Interviewer: What is the target, and where does the nanobody sit?

Designer: It is an ArsR-type helix-turn-helix domain protein from Candidatus Tenderia electrophaga. The starting nanobody covers the target's Met26 and Phe28 loop and the helix bearing Glu32, Gln35 and Leu36, and reaches toward Glu191. All structures and binding outcomes here are computed, not measured.

Interviewer: Numbering is sequential along each chain, with no antibody scheme. The target is: MKSLGDALFTKTQQKVLGLLFNQPKMSFYTTEIMQLVNMGRGTVSRELDRLVATGVLKVSKKGNQIHYQADLNCPIYSELKSIVQKLSDFEDKYKRTSAQGISQTALKKLIKTYRINRLSLFGSAARGELSEDSDIDLLIEFENGQAPSLGEMIKLKDKFSRLFNGRNVDIATPTILNNPYRRKAIEKDMEVLYAA

The starting binder, our first parent sequence, is: EVQLVESGGGLVQTGGSLRLSCTASGSIFSSFISGWYRQVPGTQYELVAGIRKSGSLIYEDSVKGRFTISRDNAKNTLYLQMNSLKPEDTGMYYCAGLRRSTLRASWGQGTQVTVSS

Folding the sequences together gives this model.
Amino acid sequence: MKSLGDALFTKTQQKVLGLLFNQPKMSFYTTEIMQLVNMGRGTVSRELDRLVATGVLKVSKKGNQIHYQADLNCPIYSELKSIVQKLSDFEDKYKRTSAQGISQTALKKLIKTYRINRLSLFGSAARGELSEDSDIDLLIEFENGQAPSLGEMIKLKDKFSRLFNGRNVDIATPTILNNPYRRKAIEKDMEVLYAA
Amino acid sequence: EVQLVESGGGLVQTGGSLRLSCTASGSIFSSFISGWYRQVPGTQYELVAGIRKSGSLIYEDSVKGRFTISRDNAKNTLYLQMNSLKPEDTGMYYCAGLRRSTLRASWGQGTQVTVSS
């Protein structure tokens, strides 16, 4: 389906502007932007160059690296920021499920009840690529490596599903990391939600 | 919903030291990037020191060798050790962390650092 954003901006513009104008106080270098928006170097670099050349972004040099940031001096900075944030808020409502959107009180209760030592998000959710049909992938380390019974794991799965607004949740334990290829892939994208 | 609370700011003489702490109500500091930002009056915010998910450190050129960022993930705490302070280090210091899953940063309320000559 086409959205209002798609009618006005390319996908690349929406992703790059969305990143930089939703946290205009932060700056990023190219590889960080590539990772955060899940796009290739050529595509990202061309967009960044165009946005700098037109005064939408500014650069600063930090050591040997160039960082990009929304430019407060852009003549349409306030208008562009407002547009980008409104378009981003619409998309966020329907597509993202993160720790930002879940109850920290409920999370702490689950951690205590099930003796969780470490909880991490991985997969598409951790990359910010969650679709409406995607499952939430959790990596859970229990105290002393002792997972609950199968019946308790089913209950825990259901409770995490409620915490993630009814989305289906897949729970993995650290044994999934015994395969070095899975370990590398998971650790690259993994986002820690809790650690003792 | 994750709250960040800074502490450790204050008034210090040139050449002095301060240690800033930032405690989070939930885990944020092992995300994509976390760090300390300062606002120089009349300007945009600038990154002072940051820690990437990989553990890589970033420092603004003017603070290299003087400031040290670290974190304690078990305590949900981010630290900034500031040594050899100069008057130009004066400003409001904020901790922040960016989660890739939301593409949104969480920010503290800030702590004032004032370096007198």

Is F32L/R100Y an improvement?

Designer: In CDR1, Phe32 rests against the target's Glu32, Gln35 and Leu36. In CDR3, Arg100 bonds to target Gln35, Asn38, Asp189 and Glu191. The prediction is a regression. The binder shifts, Leu32 loses contact, and Tyr100 keeps only target Leu36. Lost packing and lost charge could both matter.

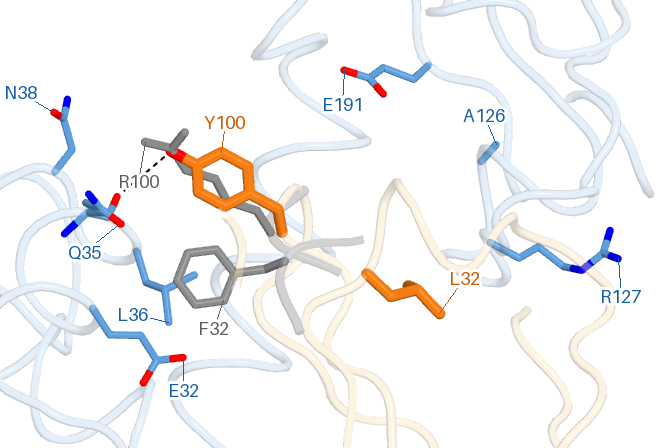
F32L/R100Y near target Glu32, Leu36 and Glu191, with old side chains gray, new ones orange and target residues blue. These views use one predicted model apiece and draw its polar contacts as dashes; the description keeps to bonds found in a majority of the models.

Interviewer: Does F32Y/K53R/S101I match, exceed or fall short of the parent sequence?

Designer: Besides Phe32, this replaces CDR2's Lys53, bonded to the target's Met190 backbone, and CDR3's Ser101, bonded to target Glu191. Predicted binding falls short. Tyr32 bonds to target Gln35, but Ile101 moves toward target Glu132 and Arg167. Isoleucine lacks serine's hydroxyl, perhaps encouraging the shift.

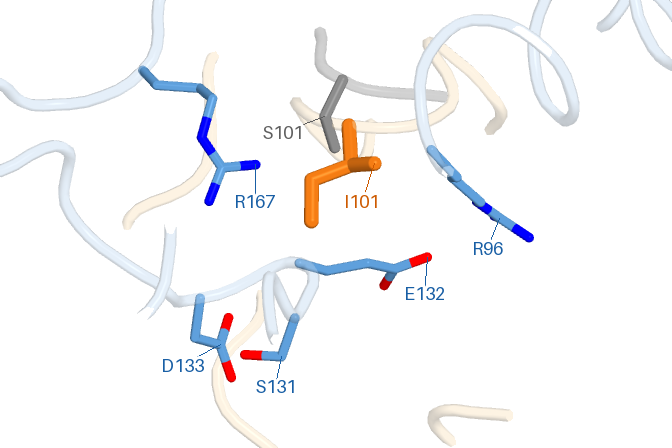
S101I near target Glu132 and Arg167, with the old binder overlaid on the new pose.

Interviewer: Which binds more strongly, F32L/G97W or the parent sequence?

Designer: Alongside Phe32 goes CDR3's Gly97, which grazes target Met26. The parent sequence is predicted to be far stronger. The variant has no reliable placement; tryptophan may not fit where glycine did.

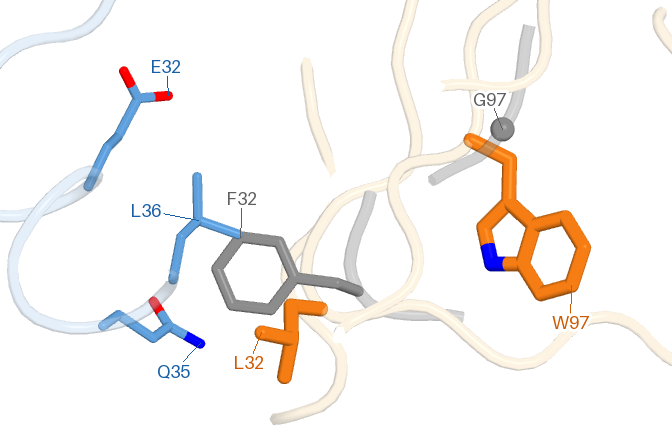
F32L/G97W with target Glu32, Gln35 and Leu36.

Interviewer: Does S27L/R100T make a better binder?

Designer: CDR1's Ser27 bonds to the target's Val192 backbone, and Arg100 holds its polar network. The model says a worse one. Leu27 makes no lasting contact and Thr100 only brushes target Leu36, so lost polar bonds probably explain it.

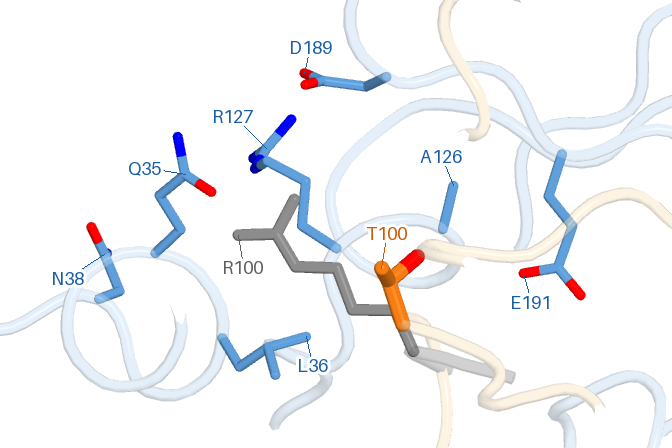
R100T with target Leu36, Asn38 and Asp189.

Interviewer: Is S31T/F32L/L98Y likely to strengthen binding?

Designer: Next to Phe32, Ser31 skims target Glu191, while CDR3's Leu98 nestles among target Met26, Phe28 and Leu36. Binding is predicted to weaken greatly, and no dependable pose emerges. Tyrosine's hydroxyl may suit that greasy patch poorly, but F32L is also suspect.

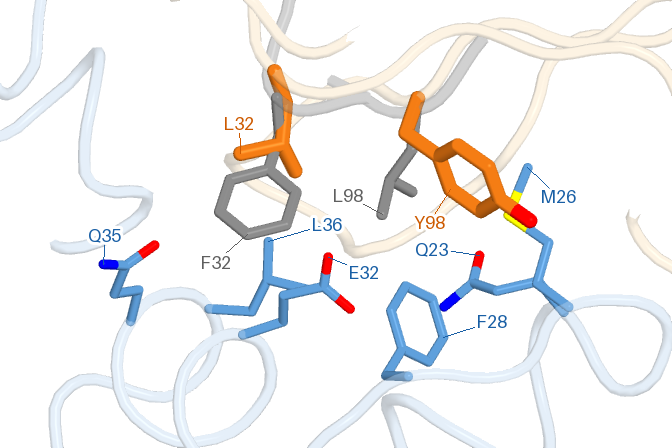
L98Y/F32L overlaid on the earlier pose, near target Met26, Phe28 and Leu36.

Interviewer: How would you classify the effect of I33K/I58R?

Designer: Ile33 in CDR1 and Ile58 in CDR2 both barely reach target Glu32. Predicted binding increases, making this the parent sequence. Lys33 forms a salt bridge with target Glu32, bonds to its Ser27 backbone and lies against its Phe28. Arg58 makes only glancing contacts, so lysine's charge pairing seems the likelier cause.

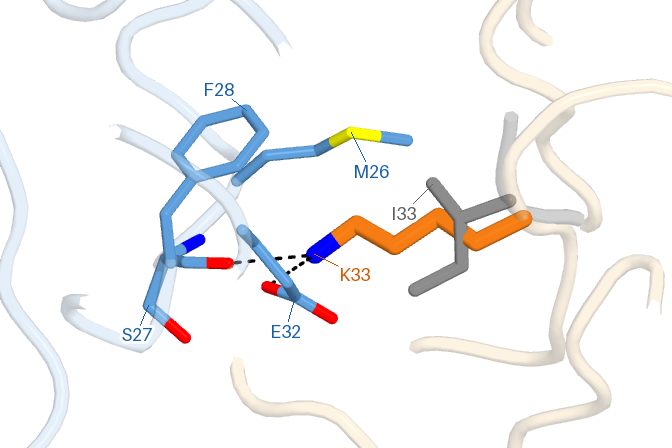
I33K with target Ser27, Phe28 and Glu32.

Interviewer: Does K33V/R100P improve on that?

Designer: It replaces that lysine and Arg100, each paired with a target acid. A large regression is predicted. The binder shifts, Val33 just brushes target Leu36, and Pro100 loses contact. Both salt bridges go, and proline may also distort CDR3.

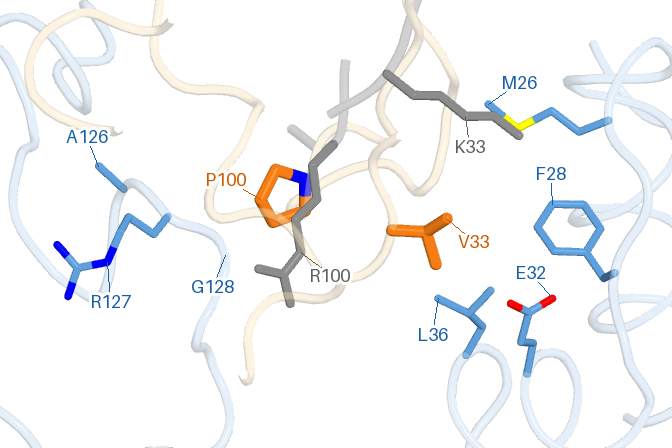
R100P/K33V with target Phe28, Glu32 and Leu36.

Interviewer: Where does G26E/F32Y/R104I stand?

Designer: CDR1's Gly26 grazes target Gln104, Phe32 lies on the helix, and CDR3's Arg104 touches target Asn22 and pairs with its Asp92. Modelled binding falls far short. Glu26 meets target Gln104 and Tyr32 bonds to target Glu32, but Ile104 forfeits the salt bridge and Lys33 packs less well, which may outweigh those gains.

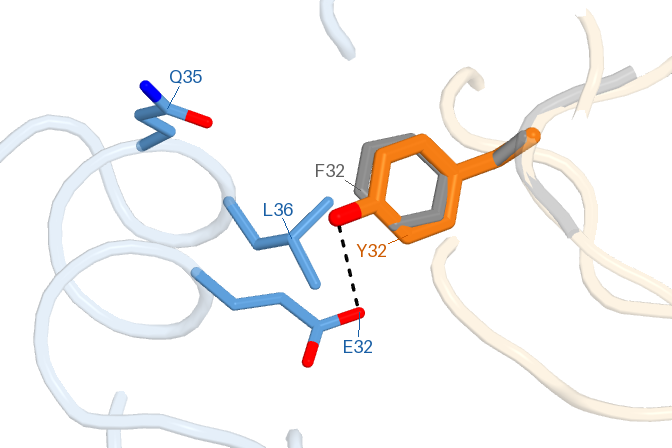
F32Y with target Glu32, Gln35 and Leu36.

Interviewer: Rank K53M/R58Y against the parent sequence.

Designer: Lys53 bonds to the target's Met190 backbone; Arg58 skims its Tyr29 and Gln65. The predictions look equivalent, so the parent sequence stays. Both replacements touch only lightly, suggesting neither original side chain is essential.

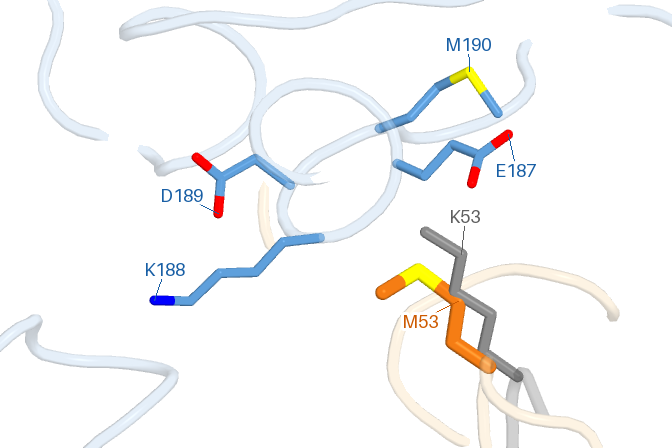
K53M with target Lys188 and Met190.

Interviewer: Does R52Y/L98F/L103Q make a better binder?

Designer: CDR2's Arg52 pairs with target Glu32, Leu98 occupies the greasy patch, and CDR3's Leu103 touches target Leu36 and Gln23. By prediction it does, and it becomes the parent sequence. Phe98 extends its packing to target Leu19 and Gln23, Tyr52 contacts target Tyr29 and Glu32, and Gln103 bonds to the target's Leu36 backbone. Fuller packing plausibly helps, though no swap is isolated.

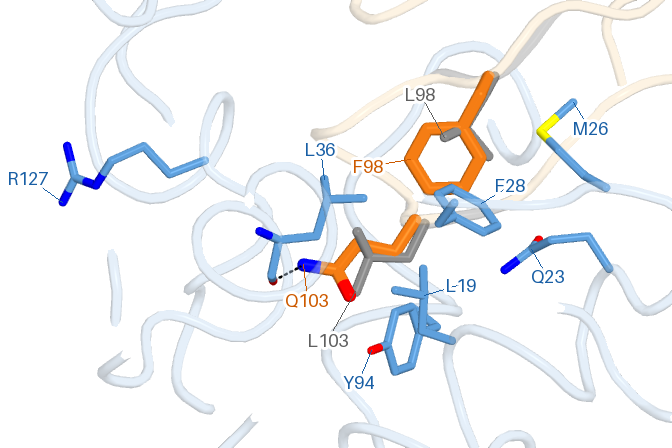
L98F/L103Q with target Leu19, Gln23, Phe28 and Leu36.

Interviewer: Is K33Y/K53R/R104K likely to help?

Designer: Lys33 pairs with target Glu32, Lys53 bonds to target Met190, and Arg104 touches target Asn22. No, binding is predicted to drop sharply. Arg53 gains backbone bonds, but Tyr33 and Lys104 hardly engage. The missing Lys33 salt bridge is a likely contributor.

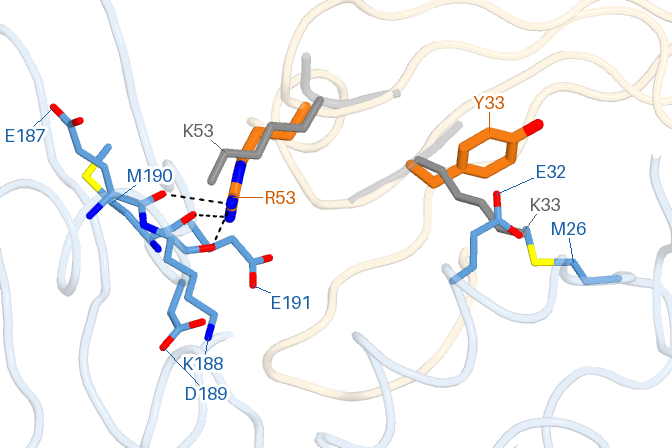
K33Y/K53R with target Glu32, Glu187 and Met190.

Interviewer: Classify S27W/Y52R/K53Y.

Designer: Ser27 and Lys53 hold the target's backbone at Val192 and Met190, while Tyr52 contacts its Tyr29 and Glu32. Computed binding decreases greatly. Both backbone bonds vanish, Arg52 keeps only target Tyr29, and Phe32 leaves the helix. The bulky newcomers may displace CDR1.

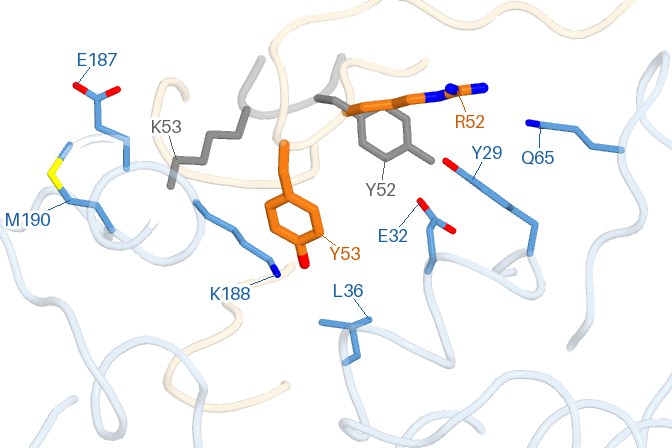
Y52R/K53Y with target Tyr29, Glu32 and Met190.

Interviewer: Is F32P/R58K/R104V an improvement?

Designer: Phe32 lies on the helix, Arg58 now bonds to target Tyr29, and Arg104 touches target Asn22. A large regression is predicted, with no trustworthy pose to explain it. Proline might both remove packing and bend CDR1.

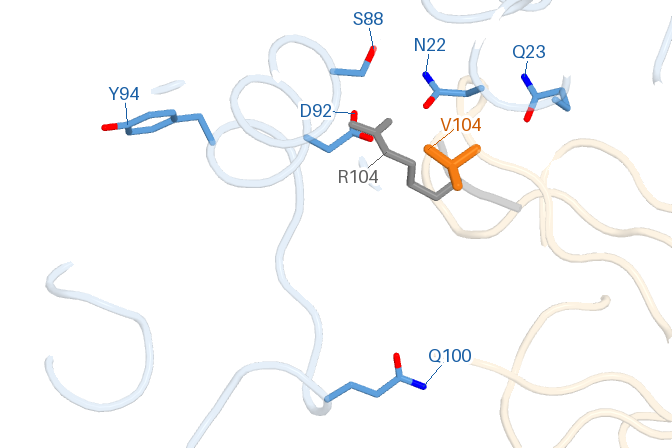
R104V with target Asn22, Gln23 and Asp92.

Interviewer: How does Y52T/L57I/R99N compare?

Designer: Tyr52 contacts target Tyr29 and Glu32, CDR2's Leu57 has no stable partner, and CDR3's Arg99 pairs with target Glu191. Predicted binding exceeds the parent sequence's, so this replaces it. None of the new residues holds a contact. The binder shifts, releasing the target's Glu191 to Leu193 stretch, while framework Tyr37, Glu60 and Asp61 gain bonds to target Ser27, Lys62 and Gly63. The benefit may come from that reseating.

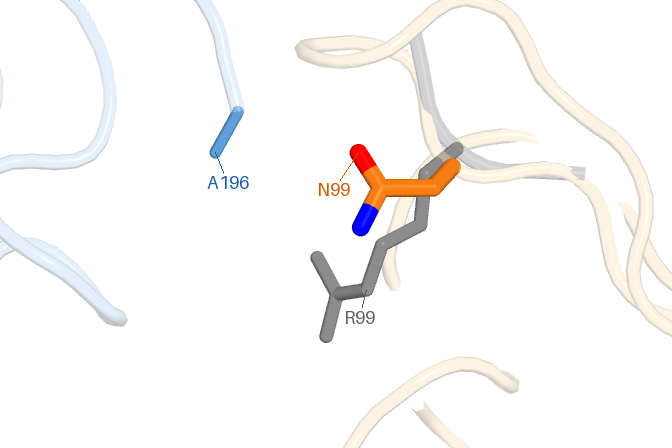
R99N near target Ala196, with the old binder overlaid on the new pose.

Interviewer: Which ranks higher, F32L/G97Q/S101A or the parent sequence?

Designer: Phe32 still lies on the helix, Gly97 grazes target Met26, and Ser101 is now free. The parent sequence is predicted to bind far more strongly. Leu32 disengages, Gln97 and Ala101 add nothing, and the binder shifts, losing Tyr37's bond. Removing the ring or crowding position 97 could be responsible.

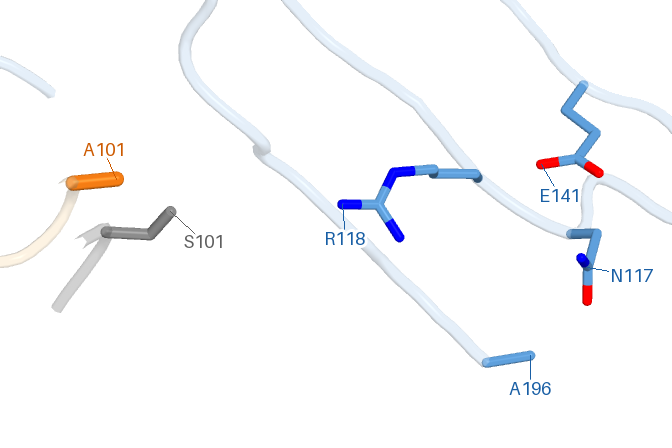
S101A with target Asn117, Arg118 and Glu141.

Interviewer: Does F32Y/F98L/R104E make a better binder?

Designer: Phe32 and Phe98 cover the helix and greasy patch, and Arg104 touches target Asn22. The model says a much worse one. The binder docks differently, with Leu98 against target Ile154 and Asp158, and Tyr32 and Glu104 unengaged. Leucine occupied the original patch earlier, so the combination probably matters.

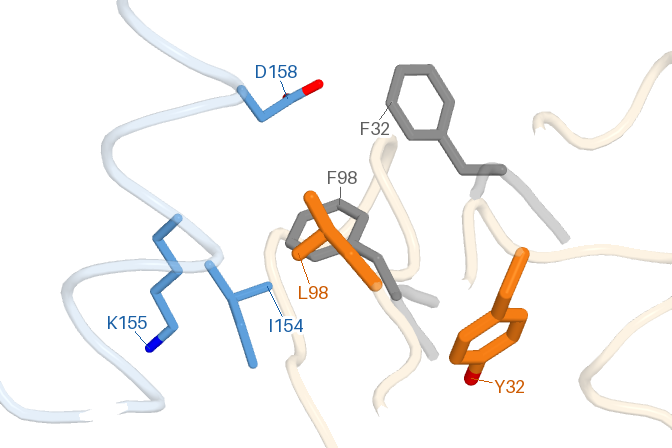
F98L/F32Y near target Ile154 and Asp158, with the old binder overlaid on the new pose.

Interviewer: Is F29L/S34A/R100L likely to strengthen binding?

Designer: CDR1's Phe29 and Ser34 have no stable partners, and Arg100 now bonds only to the target's Gln35 backbone. It is predicted to be neutral, so the parent sequence stays. Leu29 and Ala34 remain free, and Leu100 brushes target Leu36. With its network already gone, arginine apparently matters less.

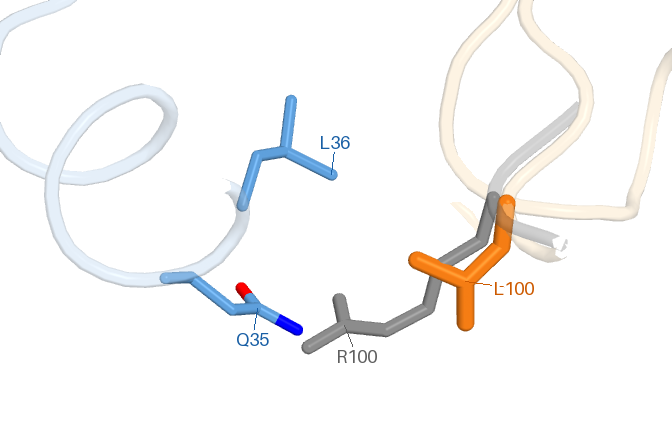
R100L with target Gln35 and Leu36.

Interviewer: Which design is best overall?

Designer: The one carrying I33K/R52T/L57I/I58R/L98F/R99N/L103Q. It has a confidently modelled interface and far better predicted binding than the start: EVQLVESGGGLVQTGGSLRLSCTASGSIFSSFKSGWYRQVPGTQYELVAGITKSGSIRYEDSVKGRFTISRDNAKNTLYLQMNSLKPEDTGMYYCAGFNRSTQRASWGQGTQVTVSS

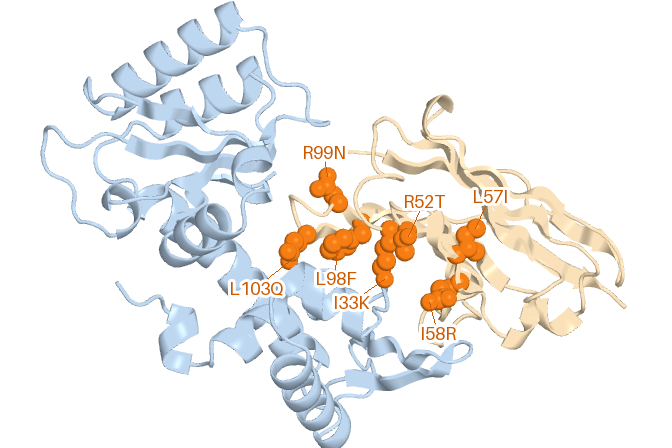
The final complex, target pale blue and binder pale orange, with side chains changed from the start as orange spheres.

Interviewer: What does this target want from a binder?

Designer: The predictions favor phenylalanine at binder position 98, filling the patch around target Leu19, Met26, Phe28 and Leu36; another at 32, against the helix; and lysine at 33, pairing with target Glu32. Binder Gln103 and Ala105 add backbone bonds. The framework contributes too, with Tyr37, Tyr45 and Trp107 around target Lys25 and Met26, and Glu46 and Glu60 pairing with target Lys62.

They disfavor replacing binder Phe32, Lys33 or Arg104, or enlarging Gly97, although those swaps always come with others. Contacts near target Glu191 appear dispensable, and binder Arg100 seems valuable mainly while the pose supports its polar network.